# Substitutions in a nanobody designed against a Penicillium inhibitor I9 domain

The target was the inhibitor I9 domain of the subtilisin-like serine protease EN45_076310 from Penicillium chrysogenum.

Target sequence: SYIVVMNDGVSTAQFETHRNWAANVHARTRSLKGGESGPGKHFDINGMKGYSASFDDRTVKDIASDPTVKYVEPDMVVN

Starting nanobody, numbered sequentially along the chain: QVQLVESGGGSVQAGGSLRLSCAASGRTFGISSMAWFRQAPGKERENVAVIFWATGTTYYAESVKGRFTISRDNAKNTVYLQMNSLKPEDTAVYYCAARGGYRRRDDTIEMDLYWGQGTQVTVSS

Here is the predicted structure of the unmutated complex.
Amino acid sequence: SYIVVMNDGVSTAQFETHRNWAANVHARTRSLKGGESGPGKHFDINGMKGYSASFDDRTVKDIASDPTVKYVEPDMVVN
Amino acid sequence: QVQLVESGGGSVQAGGSLRLSCAASGRTFGISSMAWFRQAPGKERENVAVIFWATGTTYYAESVKGRFTISRDNAKNTVYLQMNSLKPEDTAVYYCAARGGYRRRDDTIEMDLYWGQGTQVTVSS
Repeated sequence: SYIVVMNDGVSTAQFETHRNWAANVHARTRSLKGGESGPGKHFDINGMKGYSASFDDRTVKDIASDPTVKYVEPDMVVN
Repeated sequence: QVQLVESGGGSVQAGGSLRLSCAASGRTFGISSMAWFRQAPGKERENVAVIFWATGTTYYAESVKGRFTISRDNAKNTVYLQMNSLKPEDTAVYYCAARGGYRRRDDTIEMDLYWGQGTQVTVSS
């Protein structure tokens, strides 16, 4: 799984839009792989917004390429 | 290492349509998404639409859903923004952006972000 961190200027509405989009993209690919979950818990700490999620390879590449995303890093719980 | 050139801006009356183009050149092999942003005078720049290469998906700001469509040319590193049912509040400088240059540092994934110079869209009532 991964942690997705949004850019500093991303609004609450944009963050919600991104998470909903990411969930929809993941749901379409999840039926092919089975068992994996999409966006999970999210946080907003003094304007720093992010969330944890399980993504397949195509989804991770697109999430990291989103101009509103700052970076994506692996969730250390998974190896 | 990516250059972006916007075109297609101009003036139009409310209810009209415009089609913006953004051509990418240079090190374009690694582009993973392209997007449109806009900035009206005295306002913050906002994301309008994004198109993603790997999944082929798109997303849009709520203020433009159903009116704007982002698309890409077959075989070209060019994206378009079809803007229909334009309103005076759509008046802004529209910027093309591209993301690429995939990096993995300590398993972190970060991509470079490139910007065009912008093209003016003016919608009069």

Nothing was tested at the bench, and all structures and effects on binding are model predictions.

## E110R

With E110R in CDR3, predicted affinity fell sharply relative to the starting design, which served as the first template. The glutamate had only grazed target strand residues K70 and Y71, and the mutant could not be placed reliably on the target. A positive charge near target K70 may have been unfavorable in this background, but such marginal contacts hardly explain the size of the loss.

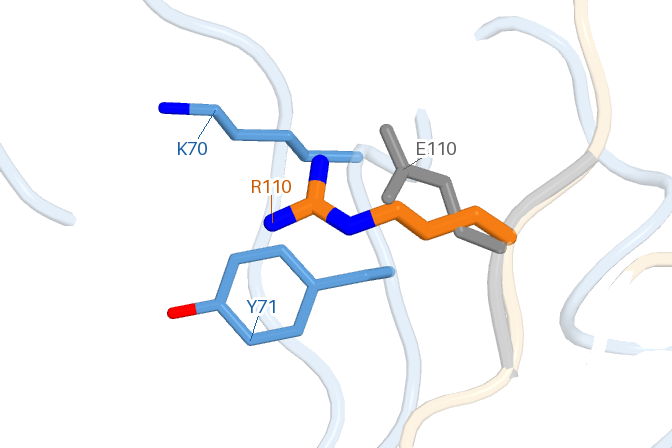
E110R beside target K70 and Y71, with the old side chain in gray, the new one in orange and target residues in blue. The close-ups each come from a single predicted structure, whose polar contacts are dashed; the description keeps to bonds found in a majority of the models.

## S33V

The CDR1 mutant S33V underperformed the template in silico by a wide margin. The serine had rested against target S65 and formed a hydrogen bond to its backbone. Valine has no hydroxyl and adds branched bulk, either of which could explain why no dependable complex was obtained.

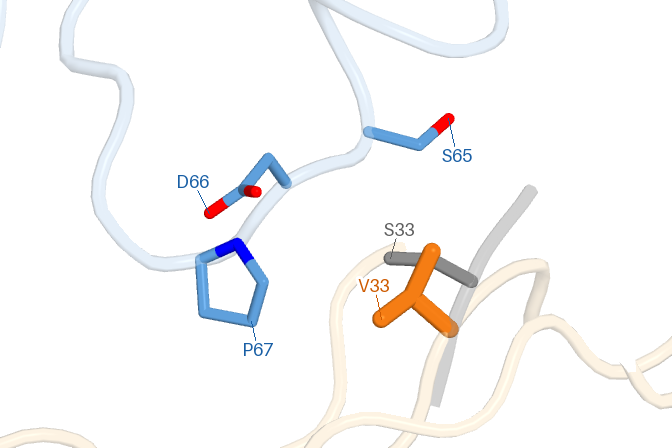
S33V with target S65, D66 and P67.

## F52N

Predicted affinity dropped steeply with F52N in CDR2. The phenylalanine had lain against target W21, D62 and D66, bridging two helices and a loop. The smaller, polar asparagine probably could not replace that broad ring surface, and its binding mode was uncertain.

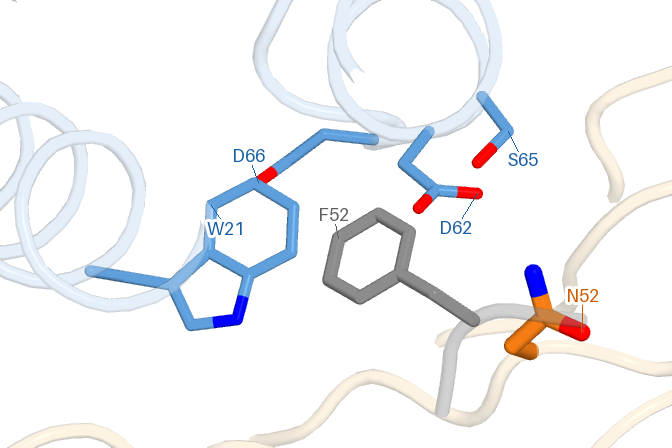
F52N with target W21, D62, S65 and D66.

## D107G

D107G, in CDR3, lowered predicted affinity. The aspartate had leaned on target P74, and without it the complex was not modelled with confidence. Glycine removes that contact and loosens the backbone, which this template may have been unable to offset.

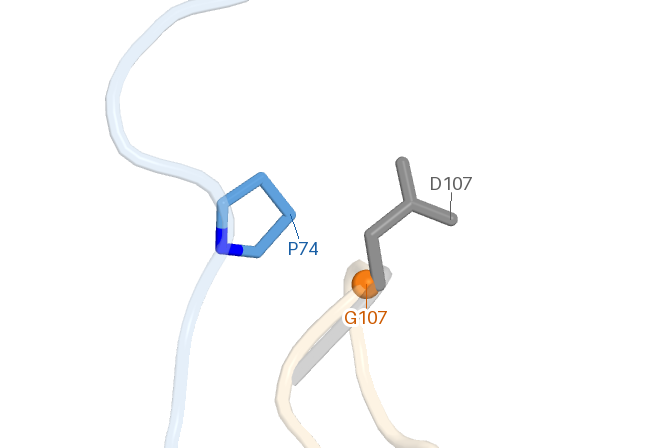
D107G beside target P74.

## G56P/Y59F/R99K/D107G

The combined mutant G56P/Y59F/R99K/D107G outperformed the starting design in silico and became the template. In CDR2, G56 had scarcely reached target D62, whereas P56 formed a backbone hydrogen bond with target R28. Binder F59 kept the tyrosine's contacts with target T17 and W21 but lost its contact and hydrogen bond with D66. In CDR3, K99 preserved the arginine's contact with target S65 and its hydrogen bonds to the backbone of D66 and V69, and added one to the backbone of A64. Binder G107 only brushed target V72 and P74.

Elsewhere, binder T55 gained contact with target T29 and T59, and binder I109 with target V60. Binder N47 lost its contact with target T68, while binder A54 and T57 lost hydrogen bonds to target R58 and W21, respectively.

Proline may have stiffened CDR2, and the lysine ammonium group plausibly suited the backbone carbonyls at the end of the target helix. No single substitution could be credited, however. D107G had been unfavorable alone, so its cost was either outweighed or altered by the others.

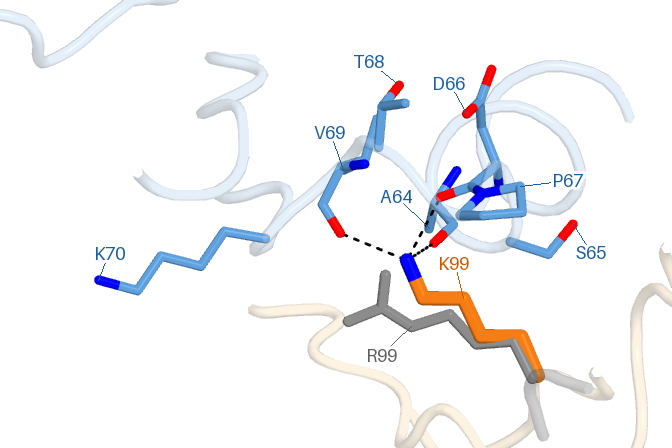
R99K with target residues A64 through K70.

## F52P

F52P caused a large fall in predicted affinity against the new template, where binder F52 contacted target S65 as well as W21, D62 and D66. No reliable complex emerged. Proline lacks the reach of the aromatic ring and may also have distorted the CDR2 backbone.

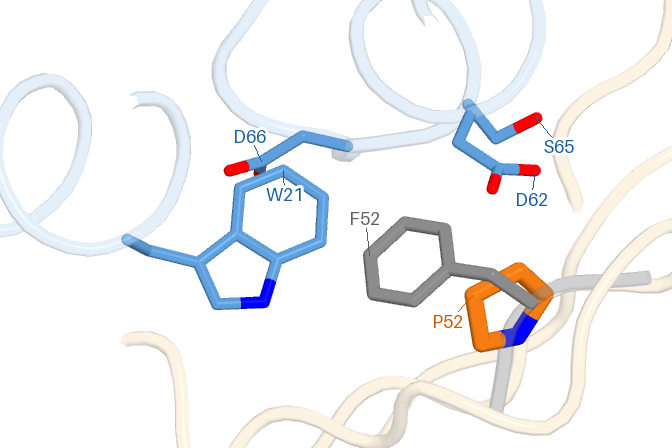
F52P with target W21, D62, S65 and D66.

## T55Q

The CDR2 mutant T55Q fell far short of the template in silico. The threonine had nestled between two target helices, touching V25, T29, R58, T59 and D62. It had also formed backbone hydrogen bonds with target R58 and D62 and a side-chain hydrogen bond with D62. Glutamine, though polar, was probably too long for this niche, and the mutant had no well-defined binding mode.

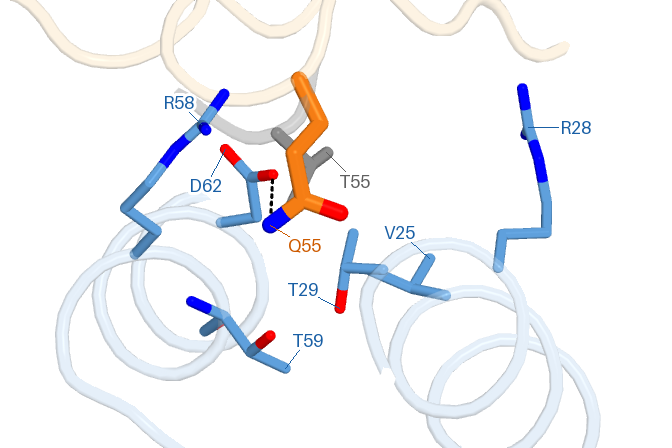
T55Q among target V25, R28, T29, R58, T59 and D62.

## D106Y

Predicted affinity was much lower with D106Y in CDR3. The aspartate had been at the fringe of the interface near target P74, and the tyrosine found no lasting contact. The losses appeared in CDR2, where A54 lost its contact with target R58 and its backbone hydrogen bond to D62, and T55 parted from target T29. A change in CDR3 shape may have shifted the whole binder, but the local contacts did not explain the result.

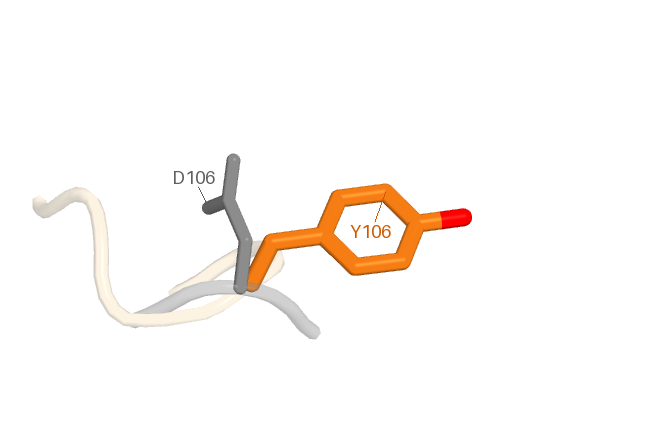
D106Y, with no target residue close enough to be drawn.

## G107Y

G107Y also underperformed heavily in silico. The glycine had lain at the edge of target V72 and P74, and the tyrosine mutant could not be docked convincingly. A large ring may have crowded the target strand or prevented a CDR3 turn that smaller residues allowed.

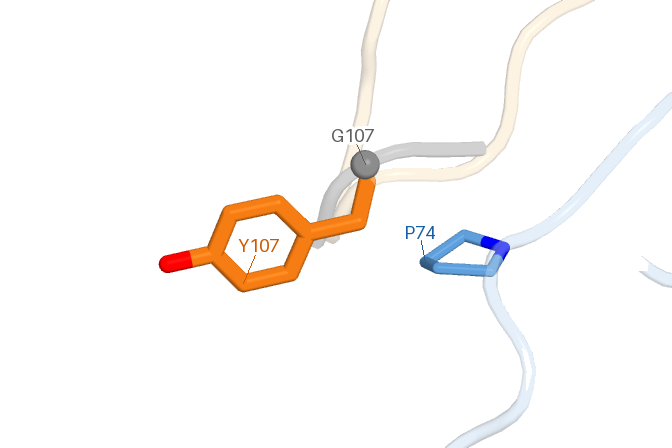
G107Y beside target P74.

## V50L

Although chemically conservative, V50L in CDR2 brought a steep fall in predicted affinity. The valine had sat against P67 in the target loop, while the placement of the leucine mutant was unresolved. The longer side chain probably overfilled a closely fitted hydrophobic contact.

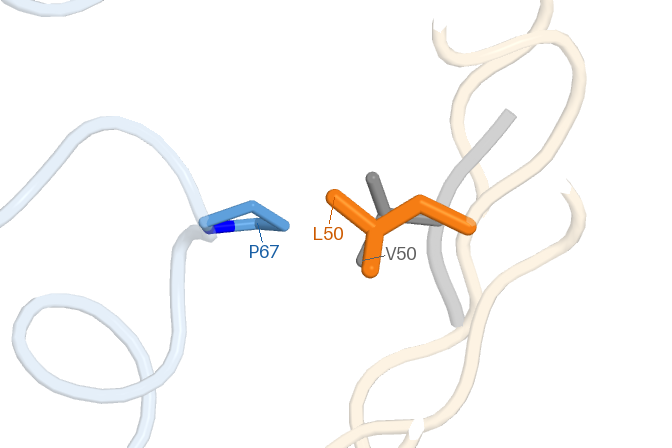
V50L beside target P67.

## F52I

The F52I mutant underperformed the template greatly in silico. Isoleucine kept the position hydrophobic, yet no trustworthy complex replaced the one in which the ring met target W21, D62, S65 and D66. This suggested that the size and flatness of phenylalanine mattered beyond its hydrophobicity.

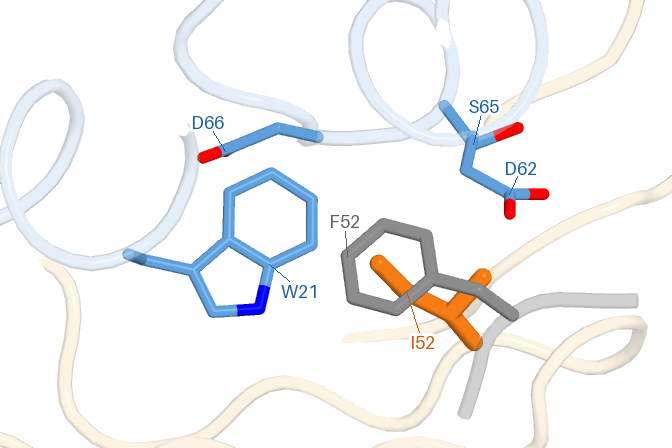
F52I with target W21, D62, S65 and D66.

## E110R

Introduced into the G56P/Y59F/R99K/D107G template, E110R raised predicted affinity and was carried forward. Here the glutamate already lay against target Y71, and the arginine kept that contact, while binder P56 lost its backbone hydrogen bond to target R28.

Arginine can lay its guanidinium group over an aromatic ring, and a closer approach to target Y71 in this template may have allowed that. No new contact accounted for the gain, however. The same substitution had been strongly unfavorable in the starting design, so its effect depended on the surrounding sequence.

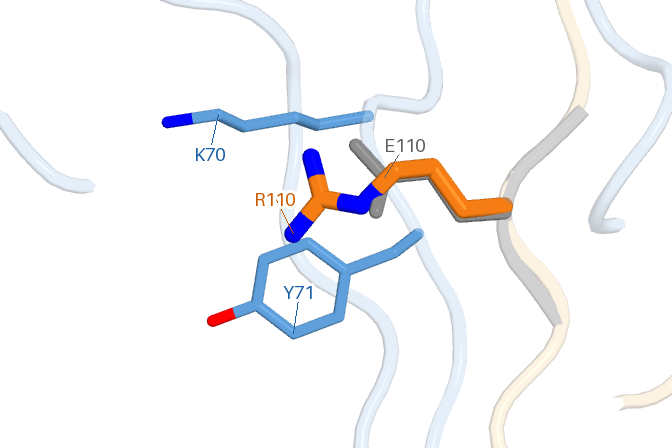
E110R beside target K70 and Y71.

## F52L

With F52L, predicted affinity fell far below that of the updated template. The phenylalanine had still spanned target W21, D62, S65 and D66, and the leucine mutant gave no credible binding mode. Like asparagine, proline and isoleucine, leucine apparently could not stand in for a flat aromatic surface.

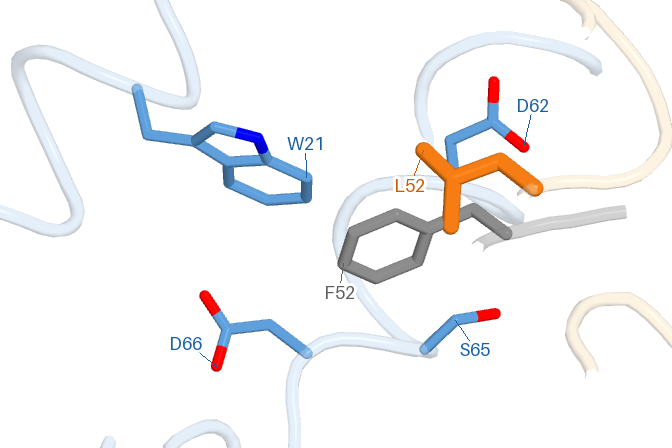
F52L with target W21, D62, S65 and D66.

## F59S

F59S in CDR2 underperformed the template in silico. The ring had covered target helix residues T17 and W21, whereas serine made no persistent contact. Binder T55 also lost its contact and backbone hydrogen bond with target R58, and binder T57 left target W21. A new contact between binder M111 and target K61 did not compensate. Both tyrosine and phenylalanine had reached T17 and W21, so the ring was probably the useful feature.

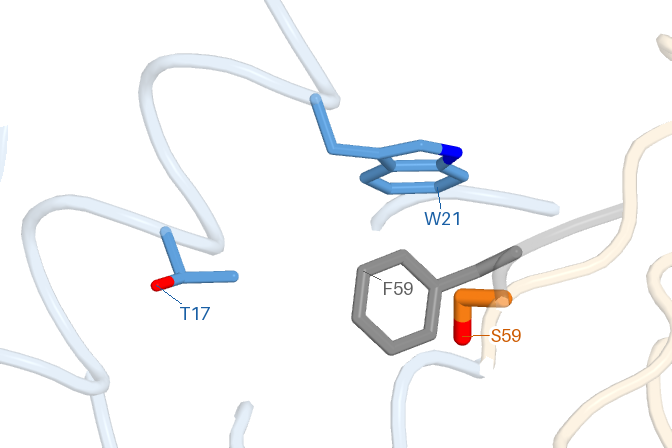
F59S with target T17 and W21.

## T58P

A large drop in predicted affinity followed T58P in CDR2. The threonine had only skimmed target W21, and the proline held no stable target contact. Nearby, binder A54 and T55 lost backbone hydrogen bonds to target D62 and R58, respectively, and T55 lost contact with target T29. Proline removes a backbone NH and restricts the chain, so it likely displaced these neighboring CDR2 residues.

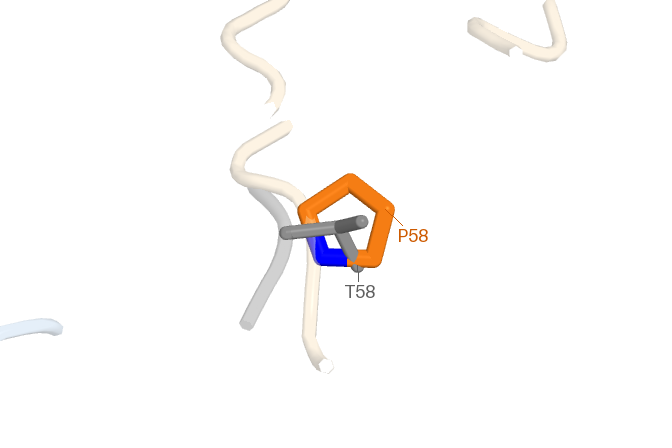
T58P, with no target residue near enough to be shown.

## R103H/G107S/T108D/R110E

The CDR3 mutant R103H/G107S/T108D/R110E severely underperformed in silico, and its position on the target was undetermined. In the template, R103 had lightly touched target Y2, D57 and V60, G107 had brushed target V72 and P74, and both T108 and R110 had rested on target Y71.

The substitutions made the loop considerably more negative, which may have been unfavorable near target D57 and E73. R110E also reversed an earlier gain, but the loss could not be apportioned among the substitutions.

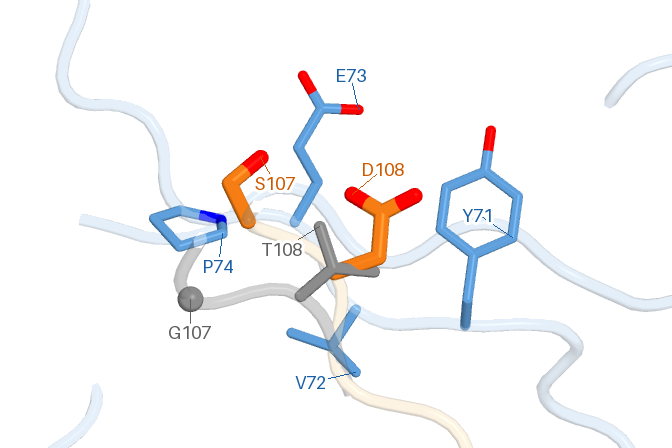
T108D and G107S with target Y71, V72, E73 and P74.

## T57S

Predicted affinity rose with T57S in CDR2, and the substitution was retained. The threonine had contacted target W21 and formed a hydrogen bond with target R28. Serine kept the hydrogen bond and gave up the W21 contact. Binder P56 regained its backbone hydrogen bond to target R28, while binder T55 lost its own to target R58. Removing the methyl group while keeping the hydroxyl may have let the loop settle more favorably against R28.

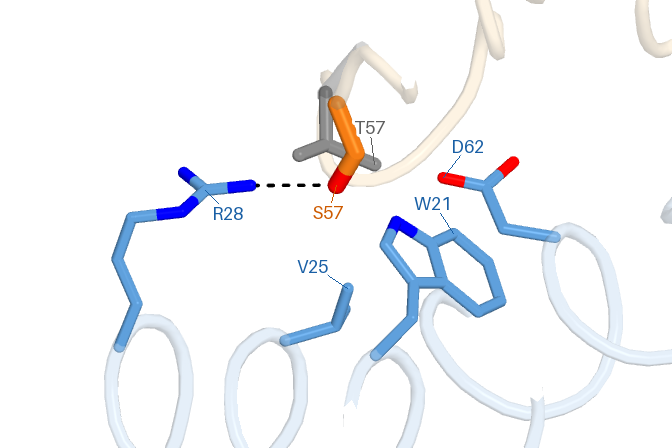
T57S with target W21, V25, R28 and D62.

## Final design and the features favored by the target

The best design carried G56P/T57S/Y59F/R99K/D107G/E110R. It far outperformed the starting nanobody in silico, and its interface was modelled with confidence.

Final sequence: QVQLVESGGGSVQAGGSLRLSCAASGRTFGISSMAWFRQAPGKERENVAVIFWATPSTFYAESVKGRFTISRDNAKNTVYLQMNSLKPEDTAVYYCAAKGGYRRRDGTIRMDLYWGQGTQVTVSS

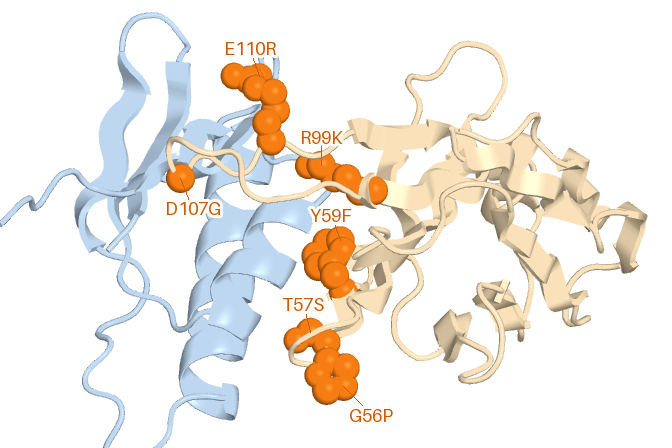
The final complex, with the target in pale blue, the binder in pale orange and side chains differing from the start as orange spheres.

The predictions favored a closely fitted CDR2 against the target helices. This meant phenylalanine at binder position 52 over target W21 and D62, and an aromatic ring at binder position 59 against target T17 and W21. A compact threonine at binder position 55 formed hydrogen bonds with target D62, while serine at binder position 57 and the backbone of P56 engaged target R28.

Around the target's A64 to V69 segment, the favored design used a small hydroxyl at binder position 33 and lysine at 99 to bond with the target backbone, with binder V50 and framework F37 against target P67. Along the target strand, binder I109 paired backbone to backbone with V72, and binder R110 lay against Y71. Arginine there helped only after G56P/Y59F/R99K/D107G, a set that was itself favored only as a group.

The predictions argued against non-aromatic residues at binder position 52, serine at 59, bulkier replacements at 33, 50 and 55, proline at 58, and tyrosine at 106 or 107. They also disfavored, more tentatively, a more acidic CDR3.